The target is a DUF2007 domain-containing protein from Pseudomonadota.

Target sequence: MRAIYEPAHSIEANLVVGLLQQFGIQAHIAGEYLQGGAGELPAFGLMRVMVEDKDAESARQLIEEWNSAEPLVE

Starting minibinder sequence: HLLRMRLMKRWGKQLQIIFAKFLGKYYRKSKKAGKKGKKRLYKKLKRFIAKLKRIGHLIVNGGSPAKIDKLIAALAADADALN

This is the structural model for those sequences.
Amino acid sequence: MRAIYEPAHSIEANLVVGLLQQFGIQAHIAGEYLQGGAGELPAFGLMRVMVEDKDAESARQLIEEWNSAEPLVE
Amino acid sequence: HLLRMRLMKRWGKQLQIIFAKFLGKYYRKSKKAGKKGKKRLYKKLKRFIAKLKRIGHLIVNGGSPAKIDKLIAALAADADALN
């Protein structure tokens, strides 16, 4: 297992994990159990998206596409 | 503030479900599509992710629940309409 992405908050973390899983990459969020605000609060960036080492390159490519999509907000 | 926390959990789950639906349809359609079709589908994927990111930003930065609900409903319609 290795960390390939540091999401800004738990909503992003779960969305990125969902993206990876849909493309056949097993992923999970490390650091969620650090506590109290668990589940809903954007903490200090303590969360990491973890994948198996064999999937790291494929996962990085998907993360790059995730990061390249600019929000459609003004 | 306990209400806001419950809303954020609900919205997070809604976004996960909607995104999974869109990605499943995208994957199936992209496999069958020719070169032009793949390019058109990829453009729709990028737009969908951009809308998804906007909603996530509003949720974590205290955006209006009514606005968030409206945007989520619109995003769900986009996922249903993917061709």

All structures here are computed, and every verdict on binding is a prediction drawn from them rather than a measurement.

Problem: How does Y42R, in helix 2 of the binder, compare with the starting design?

Solution: The mutation is predicted to be helpful. The tyrosine rests against the target's E65, whereas arginine forms a salt bridge with it. A long, positively charged side chain probably suits this acidic neighbor better than a neutral ring does. Y42R is carried forward in the best design so far.

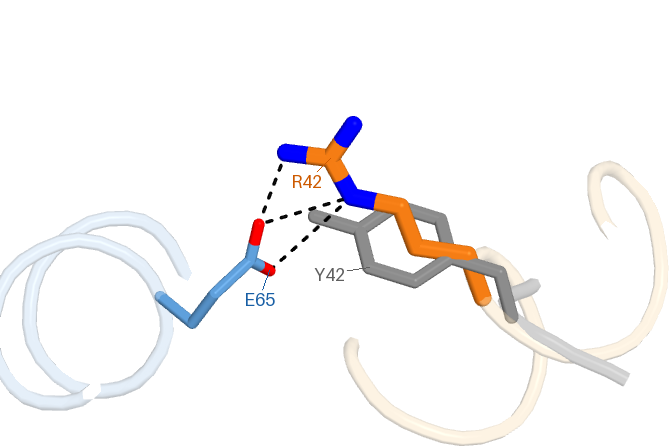
Y42R is shown beside target E65, with the old side chain in gray, the new one in orange and the target in blue. Throughout, dashed lines are the polar contacts of just the one model drawn; a bond that most other predictions lack is treated as absent in the text.

Problem: What happens when K53Q+V60H, both in helix 2, are added to the best design so far?

Solution: By the model, this candidate is far less likely to bind, and it is dropped. Binder K53 had lain against target W66 and hydrogen-bonded to the backbone of W66 and A69, while binder V60 touched target H9 and I11. The mutated binder cannot be placed reliably. Glutamine may fail to reproduce lysine's bonds, or histidine may crowd the valine's site.

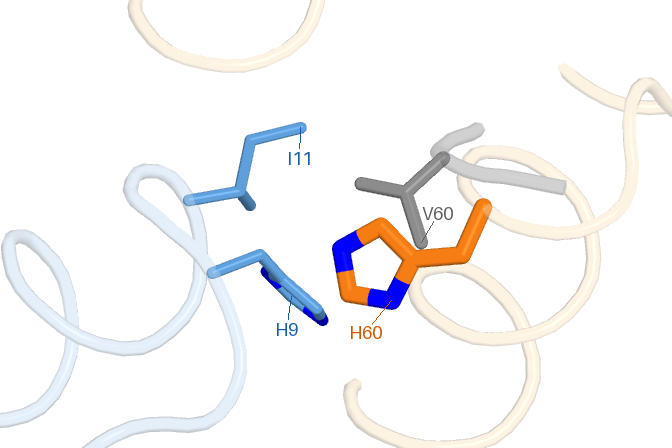
V60H is overlaid on the earlier design beside target H9 and I11.

Problem: How does the binder fare with L15A+F19L in helix 1?

Solution: The pair is predicted to be very harmful and is not kept. The binder's L15 had touched the target's own L15, and binder F19 had nestled against target L15, L19 and W66. No dependable arrangement emerges afterwards. Both mutations shrink nonpolar side chains, which plausibly leaves this hydrophobic patch poorly covered.

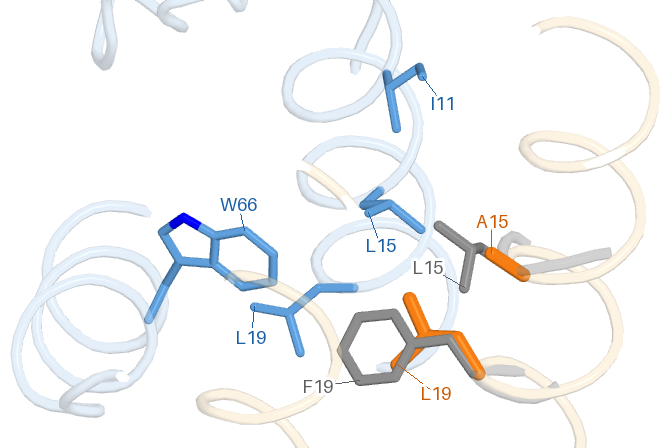
L15A+F19L is overlaid on the earlier design near target I11, L15, L19 and W66.

Problem: I49L exchanges a helix 2 residue for its isomer. What is the effect?

Solution: Binding becomes much less likely in the model, so I49 stays. The isoleucine sits against target W66 and A69, and with leucine the binder's position is uncertain. Since the two are alike in size and hydrophobicity, shape is the likely cause: isoleucine branches next to the backbone, leucine one carbon farther out.

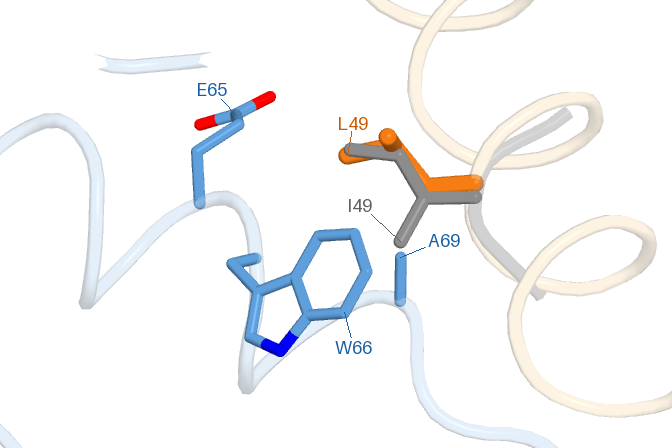
I49L appears with target E65, W66 and A69.

Problem: What follows from G24R+A50Q, in helices 1 and 2 respectively?

Solution: This candidate is more likely to bind, by the model, and becomes the best design so far. Binder A50 had touched target P71. Glutamine reaches target A69, E70 and L72 and hydrogen-bonds to the E70 backbone, while binder K53 picks up the contact with P71. Binder R24 only grazes target Q22, where glycine made no lasting contact. The fuller engagement of the target's C-terminal loop suggests a role for Q50, though neither mutation is tested alone.

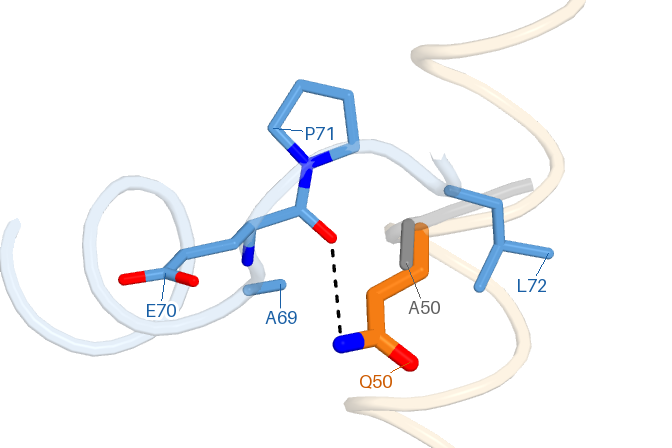
A50Q is shown among target A69, E70, P71 and L72.

Problem: F19Y+L23F adds a hydroxyl and an aromatic ring to helix 1. How does it compare?

Solution: The prediction is that it does great harm, and both mutations are discarded. Binder F19 had met target L15, L19 and W66, with binder L23 alongside on target L19 and Q22. The candidate yields no trustworthy complex. Burying a hydroxyl among nonpolar groups could be costly, as could fitting a rigid ring into the leucine's space.

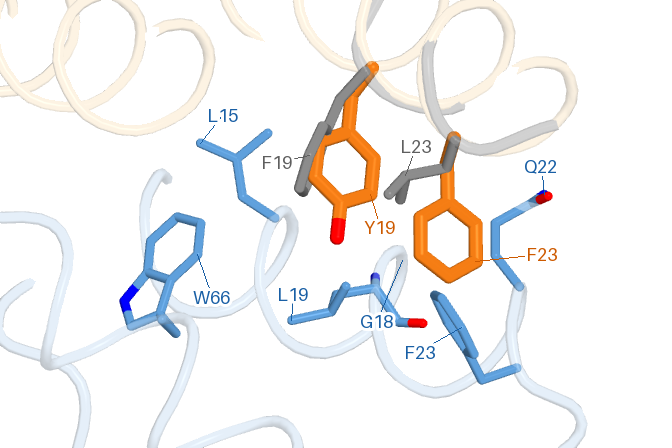
F19Y+L23F is overlaid on the earlier design near target L15, L19, Q22, F23 and W66.

Problem: What does R42K+K53S, in helix 2, do to the best design so far?

Solution: It makes binding far less likely, by the model, and is set aside. The binder shifts to another position, where neither new residue holds a contact. Gone are R42's salt bridge to target E65 and K53's hydrogen bonds to the backbone of target W66 and A69. Serine is probably too short to replace lysine. R42K preserves the charge, and its separate effect is unknown.

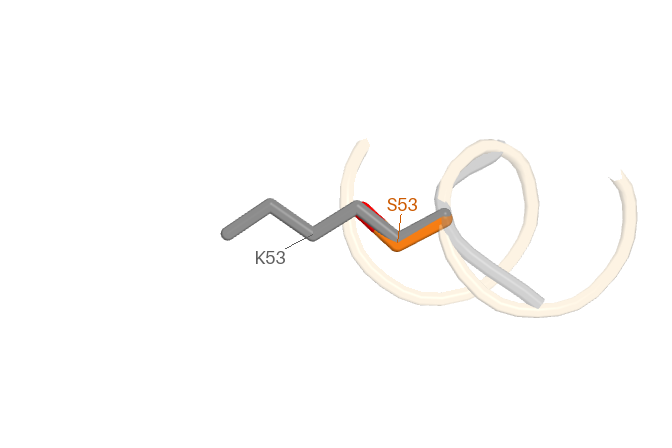
K53S is shown in an overlay of the two binders, with no target residue near enough to draw.

Problem: How does a candidate with L23M+K46E, in helices 1 and 2 respectively, turn out?

Solution: Together these mutations are predicted to be strongly harmful, so neither is retained. Binder L23 had leaned on target L19 and Q22, and binder K46 on target A69. The binder now sits differently, with neither replacement steadily touching the target. Glutamate may be repelled by the acidic stretch containing target E65 and E70, and flexible methionine may fit less snugly than leucine.

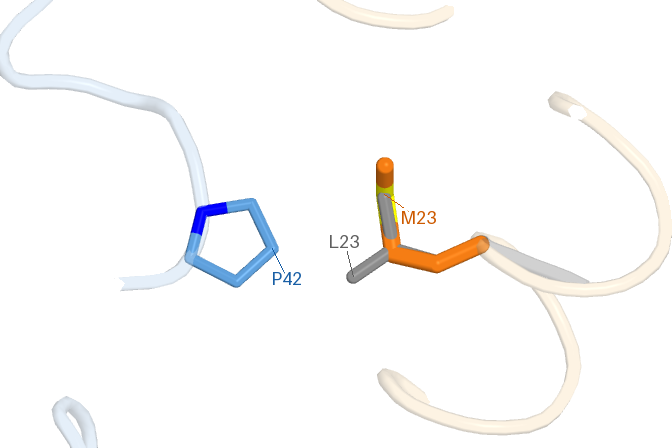
L23M is shown in an overlay of the two binders beside target P42.

Problem: F19D+Q50F puts an acid in helix 1 and an aromatic ring in helix 2. What is the result?

Solution: The model finds this candidate much less likely to bind, and the best design so far stands. In a rearranged complex, binder D19 touches target I11 instead of L15, L19 and W66, while binder F50 has no stable partner. Aspartate is presumably ill suited to the hydrophobic patch, and phenylalanine's side chain cannot supply glutamine's hydrogen bond to target E70.

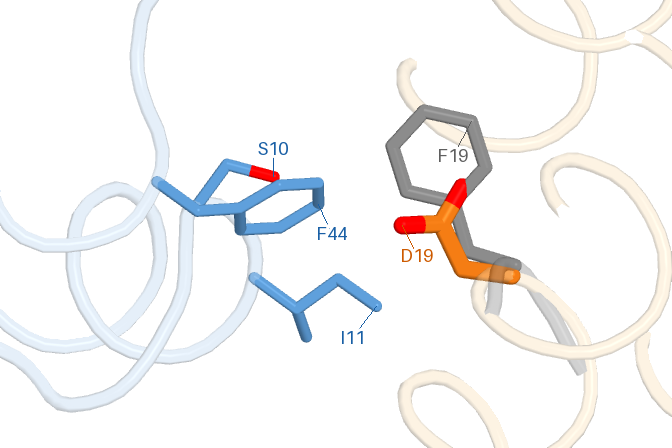
F19D is shown in an overlay of the two binders with target S10, I11 and F44.

Problem: What is the effect of F19I alone, in helix 1?

Solution: It is predicted to be very harmful, so F19 remains. With isoleucine replacing the ring that covers target L15, L19 and W66, the binder has no well-defined placement. This single mutation suggests that hydrophobicity is not enough here, and that the patch favors phenylalanine's reach and flat face.

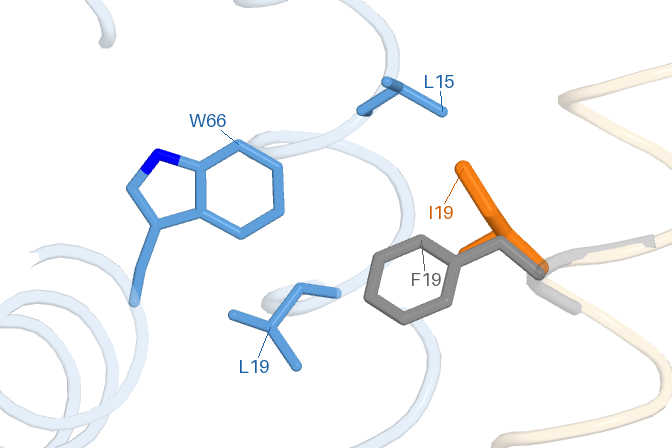
F19I is overlaid on the earlier design against target L15, L19 and W66.

Problem: A20G+L23Y changes two residues about a turn apart in helix 1. How does it fare?

Solution: Modelled binding is far less likely, and the pair is rejected. Binder A20 had only brushed target Q22, while binder L23 contacted both L19 and Q22 of the target. The new complex is too uncertain to read contacts from. Glycine may loosen the helix, and tyrosine may be the wrong shape for this site.

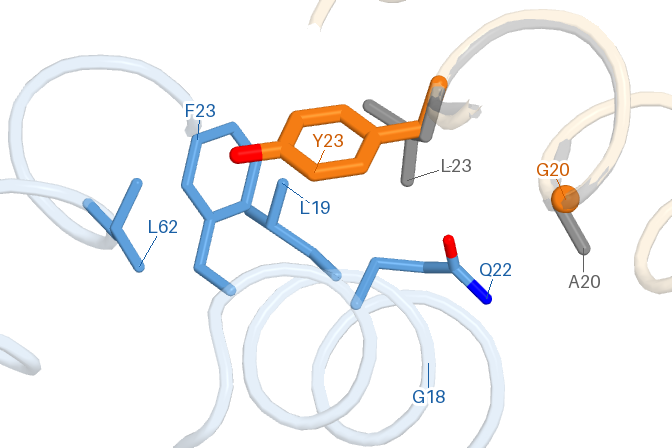
A20G+L23Y is overlaid on the earlier design near target G18, L19, Q22, F23 and L62.

Problem: What happens with I59E, in helix 2?

Solution: The mutation is predicted to be highly harmful, and I59 is kept. The isoleucine rests on target I11, but with glutamate the model cannot settle where the binder goes. A charged carboxylate is probably a poor partner for that nonpolar side chain.

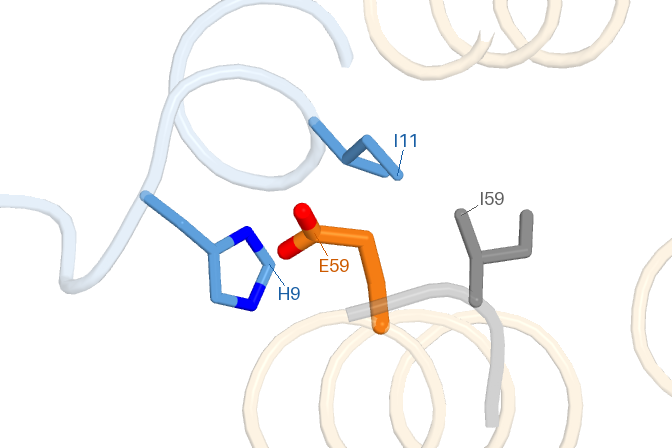
I59E appears beside target H9 and I11.

Problem: What comes of Y27I+H57R, in helices 1 and 2 respectively?

Solution: The pair is predicted to be very helpful and joins the best design so far. Binder Y27 had touched target F23, and isoleucine fits against both F23 and Q22. Binder H57 had no regular partner, but arginine reaches target P71. Binder Q50 also gains a hydrogen bond between its backbone and that of target L72. Closer packing on the target's helix and a firmer hold on its loop may both contribute.

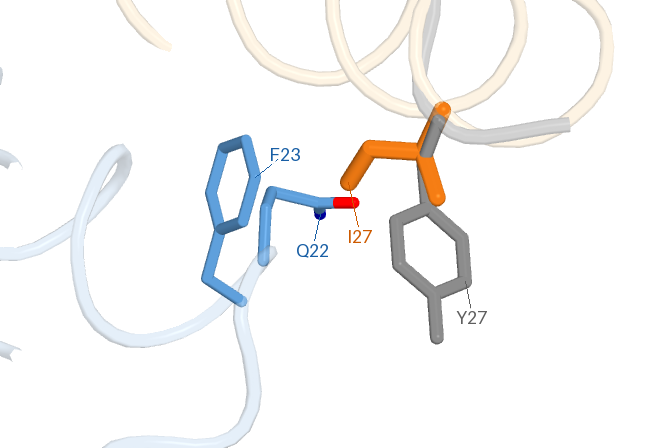
Y27I appears beside target Q22 and F23.

Problem: How does M5I+L23Y, both in helix 1, compare with the best design so far?

Solution: This candidate is much less likely to bind, according to the model, and goes no further. The binder adopts a different orientation. Its M5 had skimmed target E40, but I5 lands on target L19 and W66, which binder F19 had covered. Binder position 23 leaves target L19 and Q22 for L41. L23Y is common to two poor candidates, which casts suspicion on it without isolating it.

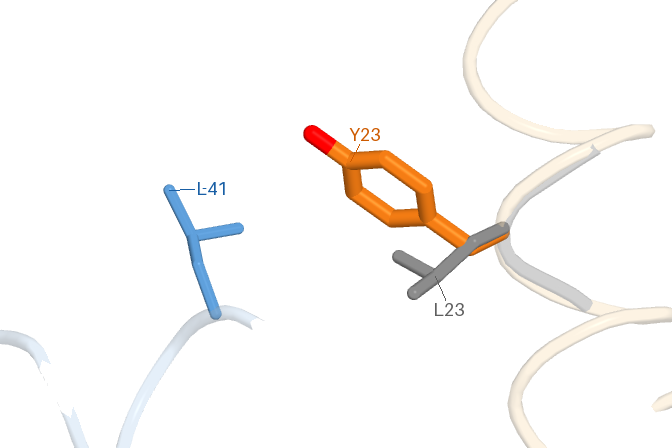
L23Y is shown in an overlay of the two binders beside target L41.

Problem: What is the outcome of M8A+K53M, in helices 1 and 2 respectively?

Solution: The model predicts considerable harm, so both are left behind. Binder M8 had lightly touched target I11, and alanine makes no steady contact. Binder M53 lies against target E12 and W66 but lacks lysine's hydrogen bonds to the backbone of W66 and A69. Binder Q50 also loses its bonds to target E70 and L72. Methionine resembles lysine's stalk without its amino group, which suggests that this group helps hold the target's loop in place.

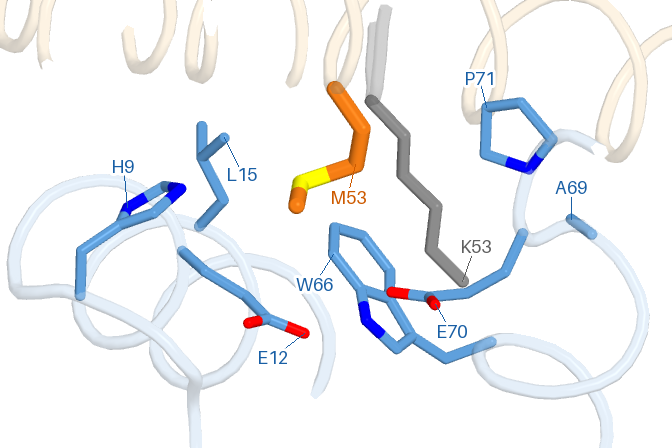
K53M is shown among target residues including E12, W66, A69, E70 and P71.

Problem: How does the binder respond to L23V+K53H, in helices 1 and 2 respectively?

Solution: It is far less likely to bind, by the model, and the best design so far is unchanged. Binder L23 had contacted target L19 and Q22, and binder K53 had engaged target W66, A69 and P71. No reliable complex is found for the candidate. Valine may not match leucine's fit, and histidine probably cannot put a hydrogen-bond donor where lysine does.

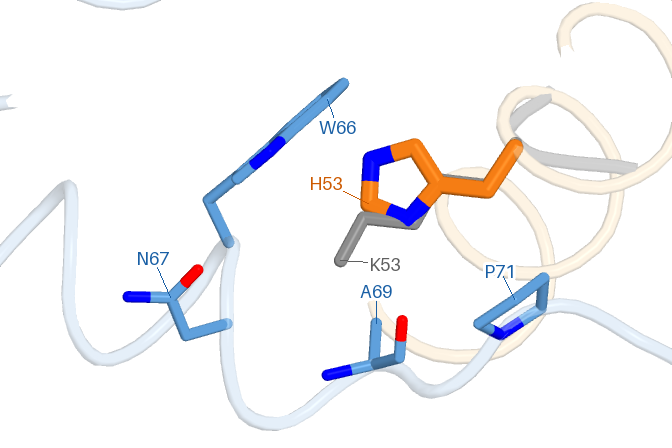
K53H is overlaid on the earlier design near target W66, N67, A69 and P71.

Problem: K51R+V60R places two arginines in helix 2. What follows?

Solution: The pair is predicted to be harmful and is not adopted. Binder K51 had rested on target L72, which arginine only grazes, while binder R60 keeps valine's contact with target H9. Binder R57 gains a hydrogen bond to the backbone of target L72, but binder Q50 loses its own, and binder L52 comes away from target L15 and W66. These losses elsewhere along the helix may outweigh the new bond.

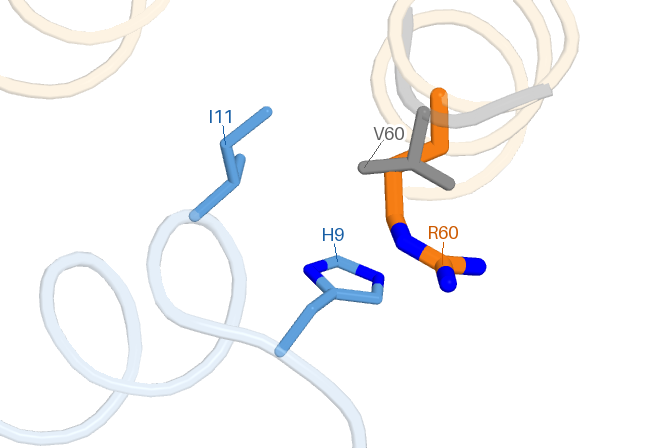
V60R appears beside target H9 and I11.

The best design overall carries Y42R+G24R+A50Q+Y27I+H57R. By the model, it is far more likely to bind than the starting design, and its interface is predicted with confidence.

Final sequence: HLLRMRLMKRWGKQLQIIFAKFLRKYIRKSKKAGKKGKKRLRKKLKRFIQKLKRIGRLIVNGGSPAKIDKLIAALAADADALN

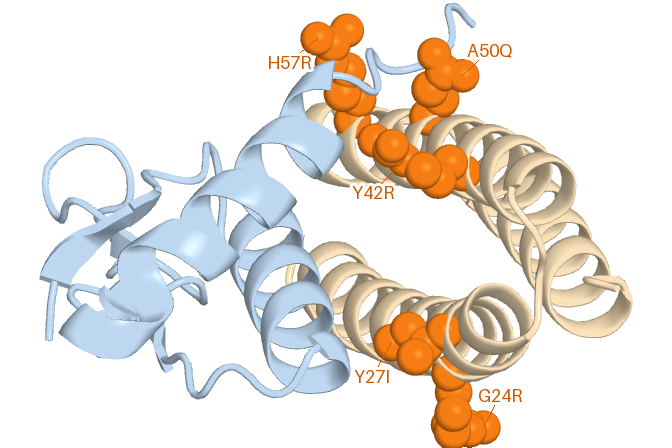
The final complex is shown with the target in pale blue, the binder in pale orange and the side chains that differ from the start as orange spheres.

The predictions favor a binder that covers the target's hydrophobic patch with closely fitted nonpolar side chains. Binder F19 lies on target L15, L19 and W66, supported by binder L23, I49 and L52. At the edges, binder I27 meets target Q22 and F23, and binder I59 and V60 meet target I11 and H9. Toward the target's C-terminus, long polar or positive side chains are favored: binder R42 pairs with target E65, binder Q50 and K53 hydrogen-bond to the target's backbone, and binder R57 rests on target P71.

The clearest things to avoid, each predicted to be very harmful alone, are the changes of shape in F19I and I49L and the acid in I59E. Every candidate that replaces binder L23 or K53 also fares much worse in the model, though always alongside another mutation, so the predictions favor keeping both.